# Nanobody changes against a Salmonella enterica 3'-5' exoribonuclease

The site on this 3'-5' exoribonuclease from Salmonella enterica posed a mixed chemical problem. Aromatic and aliphatic side chains lay among acidic and basic ones, so a binder had to cover nonpolar surface without leaving polar groups unpartnered.

Target sequence, possibly a single domain: MTDVFVYVFPLSKKTNAAPACFSAVFFDGLQGGFGNDFYIQVDVESSRQAGLDVSQELLRAAMKSGANGNSVFSGENRCSLRLALHALLGFLFVKPETAALKTSPDSLRIWTNSPSIMSAALQCFGLDEKWNVHPLDFQTIVTAGDLLGLKEPNFSSTEPVEIAREHATYLAELLHRLNQKKRLSVVK

Starting nanobody (VHH): QVQLQESGGGLVQAGGSLRLSCAASGRTFSTYTMGWFRQAPGKEREFVTAITGSDGSTNYADSVKGRFTISRDNAKNTAYLQMNSLKPEDTAVYYCAGVGPRSGSDSGKNLYWGQGTQVTVSS

Folding the sequences together gives this model.
């Protein structure tokens, strides 16, 4: 089983919010290792032209984010929403030998902080037909983690790839605890 | 480090054809999504087409559908843009872009741009 966490930085509170960026990281949900990661900034005007929603307040916050004062919208990693989505899909659906995980299985499990924003963005360009998995909603999993004794997650990073890694780390701990409970329930 | 080099630009009469190439050095393209953008004088850079590395899926801007075809040759680390039925409105600098996984020796960089190649379509 190959796991990937996709983090979306939203530019509004609506389900069709424009993404400021995408980040993603492959991880081993049982062993805790990380594989390849991905990061792309999205040109806001391309998202507006596609009909996605932008909050001026959240846009200003995104422009000020970053541990070293860099704007999410500066630098060489910014492109149109269309290219960003194509690139994300290409990253997610690589052949297993290119995922850079030693124990990569044949199947892929996708987790995200926002399934609705992902769906709305993909639908702008008919790319949702390539999104052939049902992504797992991270917020739903936080409730399960509380029931298993995990502390509520405290995500401290402002760097999008590190945010994705923090989410993946929480998921790996949750999956580890679920596996331990499964072993205990089968004890003879 | 990945470097992208475009070639194949030039002057062509309306209705003619050109084939642009984008060659990458240093790394395998098989995980890269390759794209073409163009910028006419006084306009913003606009998306033309993209092709994924994983399954070769393509996407085209409406203005070029049916006239332009993107392809790739992973053995040569090269993407191609076949441009047919060219119009004066296609006159622009054409840029290749590549997006791949971020990790590795490239200091985390995963988006690369070429220098651009001029295409001029005369009436």
């Amino acid at each position: 089983m190959t796991d990937v966490f996709v983090y979306v930085f939203p530019l509004s509170k609506k389900t069709n919010a424009a993404p400021a960026c995408f980040s993603a990281v492959f991880f081993d949900g049982l062993q805790g290792g990380f594989g390849n990661d991905f990061y792309i900034q999205v040109d806001v005007e391309s998202s507006r032209q596609a009909g996605l929603d932008v909050s001026q307040e959240l846009l200003r916050a995104a422009m000020k984010s970053g541990a070293n004062g860099n704007s999410v919208f500066s630098g060489e990693n910014r492109c149109s929403l269309r290219l960003a989505l194509h690139a994300l899909l290409g990253f997610l659906f690589v052949k297993p030998e290119t995922a850079a995980l030693k124990t990569s299985p044949d199947s892929l499990r996708i987790w995200t902080n926002s399934p609705s924003i992902m769906s709305a963005a993909l639908q702008c360009f008919g790319l949702d037909e390539k999104w052939n998995v049902h992504p797992l909603d991270f917020q739903t999993i936080v409730t399960a983690g509380d029931l298993l004794g995990l502390k509520e997650p405290n995500f401290s990073s402002t760097e999008p790839v590190e945010i994705a890694r923090e989410h993946a780390t929480y998921l790996a701990e949750l999956l580890h605890r679920l596996n331990q409970k499964k072993r205990l329930s089968v004890v003879k | 480090q990945v470097q992208l080099q475009e070639s194949g630009g030039g002057l062509v009469q309306a209705g003619g054809s050109l084939r642009l190439s984008c060659a990458a050095s240093g790394r395998t393209f098989s995980t890269y999504t390759m794209g073409w953008f163009r910028q006419a004088p006084g306009k913003e850079r606009e998306f033309v087409t993209a092709i994924t590395g994983s399954d070769g899926s393509t996407n085209y801007a409406d203005s070029v559908k049916g006239r332009f075809t993107i392809s790739r040759d992973n053995a040569k680390n090269t993407a191609y843009l076949q441009m047919n039925s060219l119009k004066p409105e296609d006159t622009a600098v054409y840029y290749c872009a590549g997006v791949g996984p971020r990790s590795g020796s490239d200091s985390g960089k995963n988006l690369y741009w070429g220098q651009g190649t001029q295409v001029t379509v005369s009436s």

All structures and binding effects here were predictions from computer-generated interfaces, not measurements. Numbering ran sequentially along each chain, without an antibody scheme. Every change was made in the binder, on the running best, which was initially the starting design.

## Step 1: p.Asn110Tyr

With p.Asn110Tyr, the running best was predicted to remain by far the better binder. In CDR3, Asn110 had hydrogen-bonded to target Asn77 and the backbone of target Tyr39. The variant could not be placed reliably, but a bulky ring may have fitted this polar spot poorly.

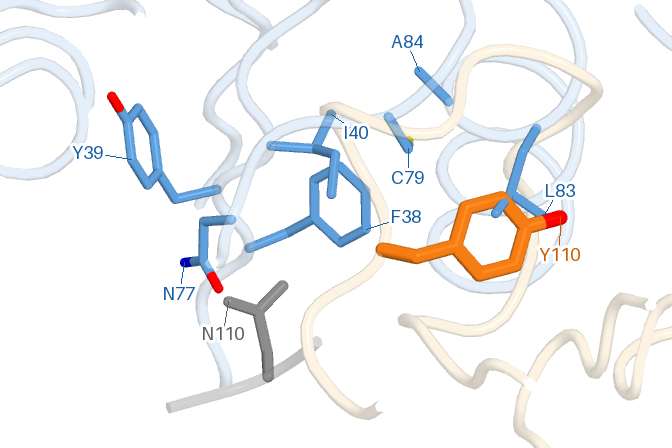
The p.Asn110Tyr variant laid onto the earlier pose near target Tyr39 and Asn77, with the old side chain gray, the new one orange and target residues blue. Throughout, dashed lines are the polar contacts of just the one model drawn; the discussion ignores those that don't recur across predictions.

## Step 2: p.Leu111Ser

Following p.Leu111Ser, the binder was expected to bind much less tightly. CDR3 Leu111 had rested against target Ile40, Asn77 and Arg78. No dependable pose emerged, though small, polar serine probably could not replace that nonpolar cover.

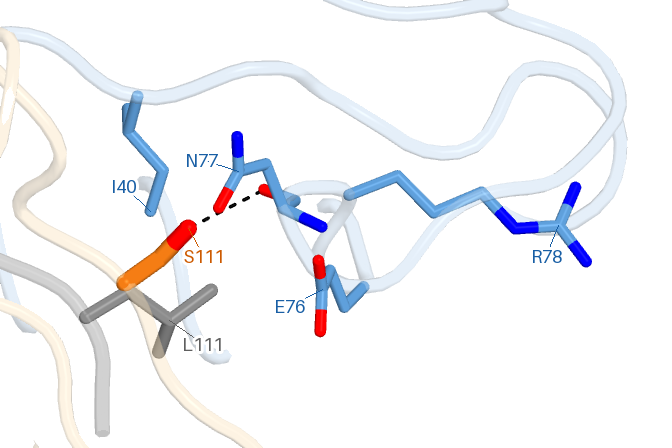
The p.Leu111Ser change with target Ile40, Asn77 and Arg78.

## Step 3: p.Pro101Asp and p.Asn110Gly

Judged against the running best, p.Pro101Asp with p.Asn110Gly greatly diminished predicted binding. CDR3 Pro101 had lain against target Phe91, an unpromising neighbour for a carboxylate, and glycine removed the amide at 110. Both could also have loosened the loop, but the pose was uncertain and neither was isolated.

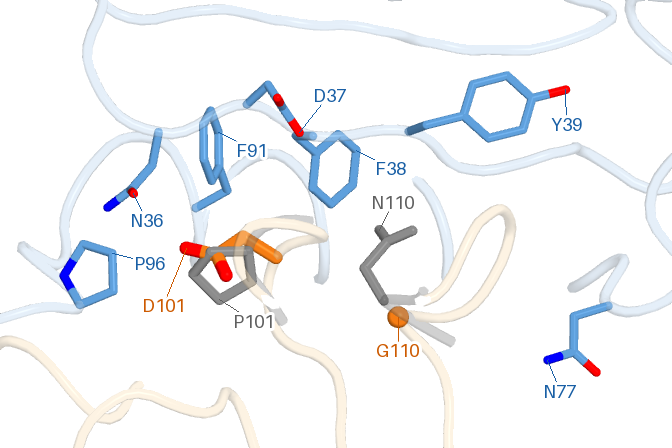
The p.Pro101Asp and p.Asn110Gly changes with target Tyr39, Asn77 and Phe91.

## Step 4: p.Thr33Gln and p.Leu111Gln

Together, p.Thr33Gln and p.Leu111Gln left the modelled hold on the target far looser. CDR1 Thr33 had touched helical target residues His86 and Ala87, while Leu111 had covered target Ile40. Flexible polar amides may have suited these contacts poorly, although no trustworthy pose showed what either did.

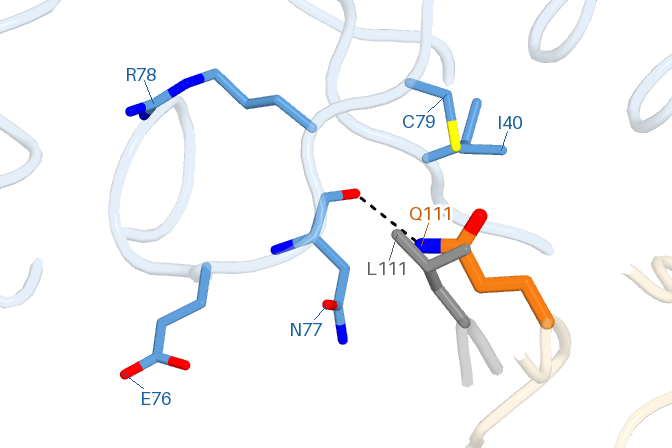
The p.Leu111Gln change with target Ile40, Asn77 and Arg78.

## Step 5: p.Ser57Arg

For p.Ser57Arg, predicted affinity showed a large improvement over the running best. CDR2 Ser57 had only grazed target His86 and Lys130, whereas arginine reached target Trp131. A long, positively charged side chain can lie favorably along an indole ring, which plausibly explained the gain. The change was carried forward.

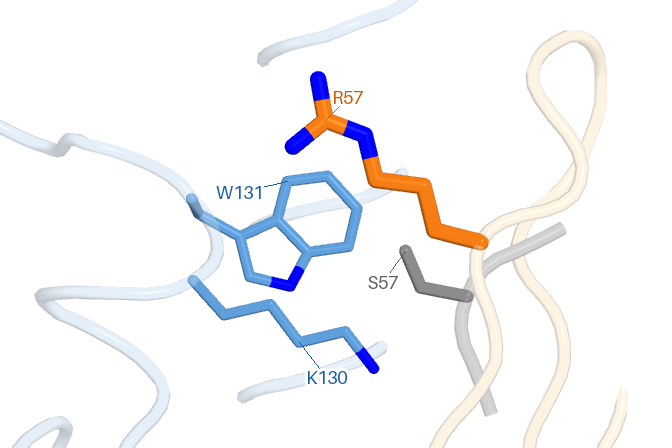
The p.Ser57Arg change with target Lys130 and Trp131.

## Step 6: p.Gly108Thr and p.Lys109His

Once p.Gly108Thr and p.Lys109His were introduced, the running best was predicted to be much the stronger binder. In CDR3, the Gly108 backbone had hydrogen-bonded to target Asn77, while Lys109 only skimmed target Glu76 and Asn77 in that model. Threonine may have restricted the backbone and histidine weakened attraction to the acid, but no reliable pose tested either idea.

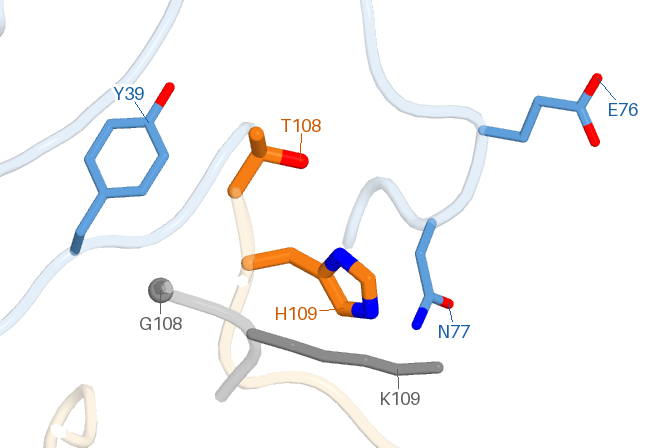
The p.Gly108Thr and p.Lys109His changes with target Glu76 and Asn77.

## Step 7: p.Thr33Val

After p.Thr33Val, computed binding was far weaker. Threonine had contacted target His86 and Ala87, but valine merely brushed target Gly90. Binder Thr52, Tyr60 and Val99 also lost contacts with target Gly90, Arg82 and Phe38, respectively. Swapping a hydroxyl for a methyl thus seemed to shift the binder without gaining useful nonpolar contact.

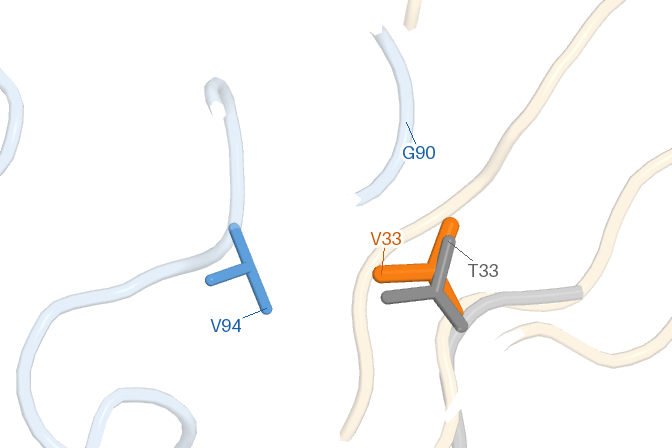
The p.Thr33Val change near target Gly90 and Val94, with the old binder laid onto the new pose.

## Step 8: p.Thr33Val and p.Leu111Val

Relative to the running best, p.Thr33Val with p.Leu111Val sharply reduced predicted binding and yielded no credible pose. Leu111 had contacted target Ile40, Asn77, Arg78 and Cys79, a spread that shorter valine might not span. Since p.Thr33Val had already fared badly alone, this step said little about position 111.

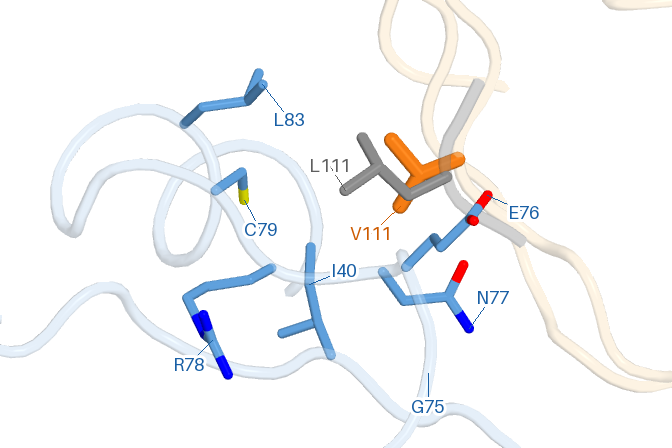
The p.Leu111Val change with target Ile40, Asn77, Arg78 and Cys79.

## Step 9: p.Ser54Trp and p.Asn110Leu

The pair p.Ser54Trp and p.Asn110Leu loosened the binder's predicted hold. In CDR2, tryptophan added target Val94 to serine's contact with target Lys95. Leucine at 110 kept a backbone hydrogen bond to target Asn77 but replaced the bond to target Tyr39 with simple contact, and binder Leu111 lost target Ile40. The CDR3 losses may have outweighed the added surface.

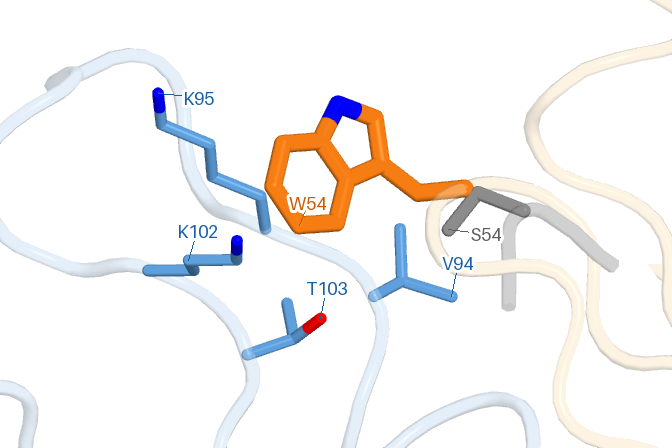
The p.Ser54Trp change with target Val94 and Lys95.

## Step 10: p.Ser103Tyr

Predicted affinity with p.Ser103Tyr declined from the running best. CDR3 Ser103 had been at the fringe of target strand residues Asn36 and Asp37, and tyrosine only grazed Asn36. The ring apparently found nothing to cover, while binder Tyr60 lost its backbone hydrogen bond to target Arg82, a distant effect the local contacts did not explain.

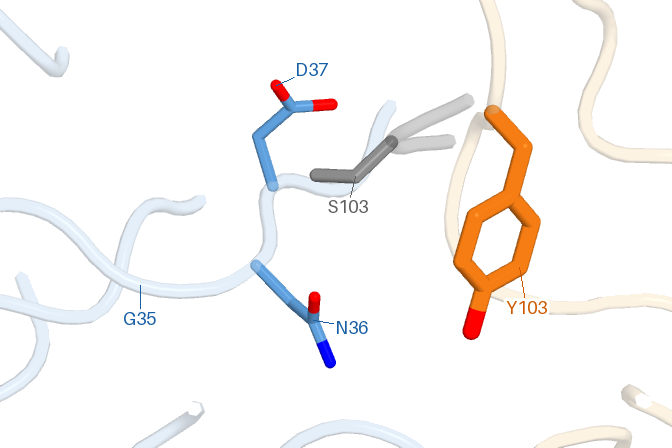
The p.Ser103Tyr change with target Asn36 and Asp37.

## Step 11: p.Asp55Trp and p.Asn59Asp

When p.Asp55Trp and p.Asn59Asp went in, the running best was predicted to be outperformed. In CDR2, Asp55 had hardly reached target Phe93 and Trp131, whereas tryptophan settled against target Lys95. Aspartate at 59 turned a hydrogen bond with target Arg82 into a salt bridge and added a hydrogen bond to target His86. An acid suited those neighbours, but the credit could not be divided. Both changes were kept.

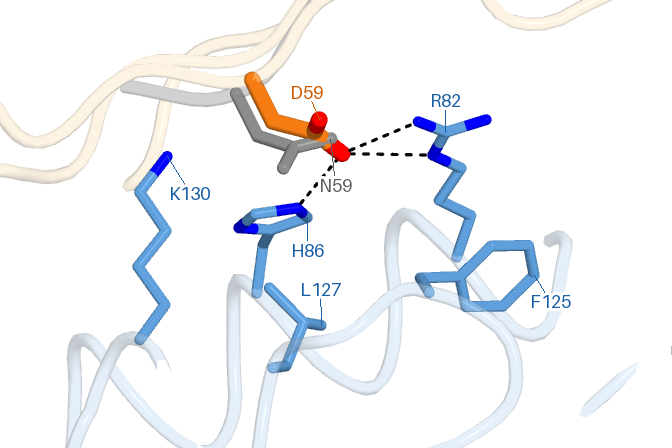
The p.Asn59Asp change with target Arg82, His86 and Lys130.

## Step 12: p.Arg57Lys and p.Pro101Leu

Following p.Arg57Lys and p.Pro101Leu, the binder was expected to bind about as tightly as the running best. Lysine retained arginine's contact with target Trp131 and its hydrogen bond to the backbone of target Lys130. Leucine met target Phe91 as proline had, though binder Val99 lost target Phe38. Preserving charge and nonpolar character seemed sufficient, but neither change was adopted.

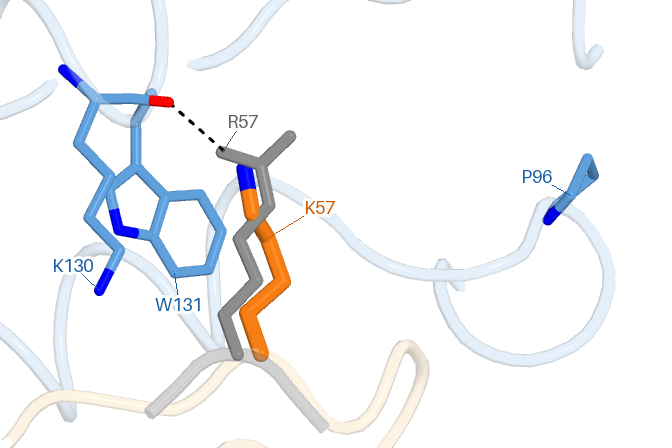
The p.Arg57Lys change with target Lys130 and Trp131.

## Step 13: p.Ala97Arg

Compared with the running best, p.Ala97Arg diminished computed binding. Ala97, at the base of CDR3, had scarcely met target Leu83, and arginine made fuller contact. The price may have been a charge placed against a nonpolar side chain without an acidic partner.

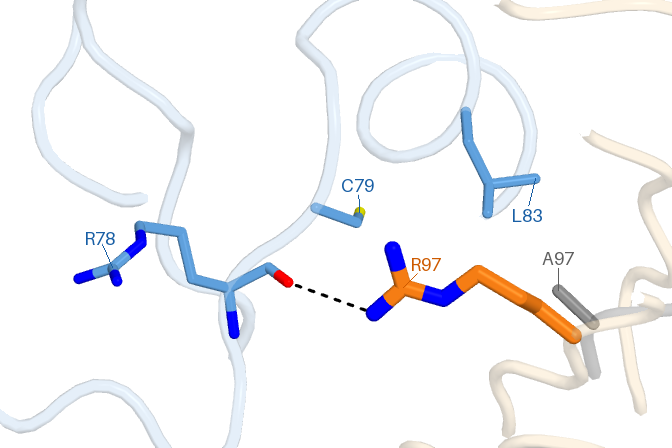
The p.Ala97Arg change with target Arg78, Cys79 and Leu83.

## Step 14: p.Val99Phe and p.Arg102Trp

Combined, p.Val99Phe and p.Arg102Trp left the predicted hold much looser. In CDR3, Phe99 kept target Phe38 and Ala87 but exchanged Leu83 for Ile40, which binder Leu111 lost. Arg102 had formed a salt bridge and a backbone hydrogen bond with target Asp37, while tryptophan instead lay against target Asn36 and Phe91. Losing that anchor probably outweighed relief from the like charge of target Arg165, though neither change was tried alone.

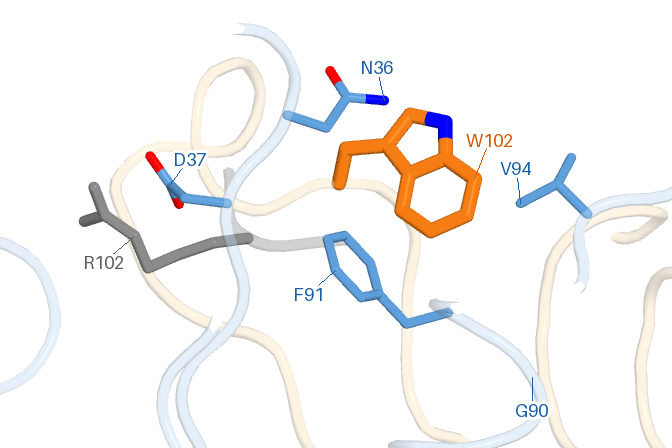
The p.Arg102Trp change near target Asn36, Asp37 and Phe91, with the old binder laid onto the new pose.

## Step 15: p.Thr33Phe and p.Asn110Thr

With p.Thr33Phe and p.Asn110Thr, predicted affinity improved on the running best. Phenylalanine gave up threonine's contact with target Ala87 and its hydrogen bond to the target His86 backbone, but lay against His86 and Leu83. Thr110 kept the backbone bond to target Asn77, losing asparagine's other hydrogen bonds to Asn77 and Tyr39.

Binder Tyr32 newly engaged target Phe38, Gly90 and Phe91, while binder Thr52, Tyr60 and Val99 lost the same contacts as in step 7. Broader aromatic contact may have compensated this time, although neither change could be credited alone. Both were retained.

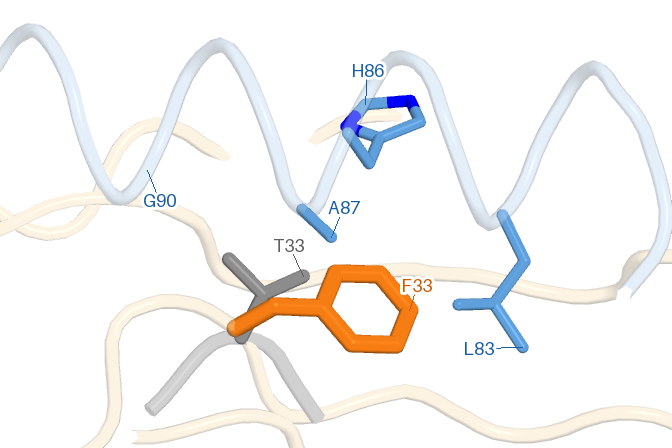
The p.Thr33Phe change with target Leu83, His86 and Ala87.

## The resulting design

The overall best carried p.Thr33Phe, p.Asp55Trp, p.Ser57Arg, p.Asn59Asp and p.Asn110Thr. It was predicted to bind far better than the starting design, with a confidently modelled interface.

Final sequence: QVQLQESGGGLVQAGGSLRLSCAASGRTFSTYFMGWFRQAPGKEREFVTAITGSWGRTDYADSVKGRFTISRDNAKNTAYLQMNSLKPEDTAVYYCAGVGPRSGSDSGKTLYWGQGTQVTVSS

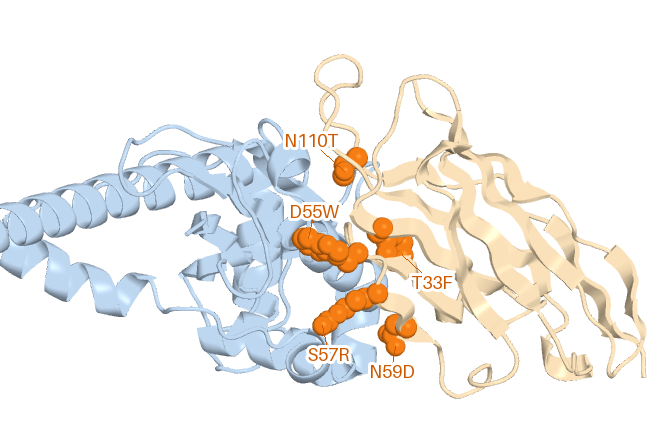
The whole final complex, with the target pale blue, the binder pale orange and side chains differing from the start as orange spheres.

## What the predictions favored

The predictions favored aromatic cover of the target's nonpolar surface. Binder Tyr32 lay over target Phe38 and Phe91, Phe33 joined framework Phe37 and Trp113 around target Leu83, and Trp55 lay along target Phe93 to Lys95.

Charges were favored where they had partners. A long basic side chain at binder position 57, facing target Trp131, had the clearest support. The best design also paired binder Asp59 with target Arg82, His86 and Lys130, Arg102 with target Asp37, and Lys109 with target Glu76.

In CDR3, the preferred stretch was Gly108, a small polar residue at 110 and Leu111, all making backbone hydrogen bonds to target Asn77. Position 101 appeared to accept proline or leucine.

The changes to avoid on this evidence were tyrosine at binder position 103 or 110, serine at 111, valine at 33 and arginine at 97. Acidifying position 101, altering 108 and 109, or putting aromatics at 99 and 102 also looked unfavorable, but those were tried only in pairs.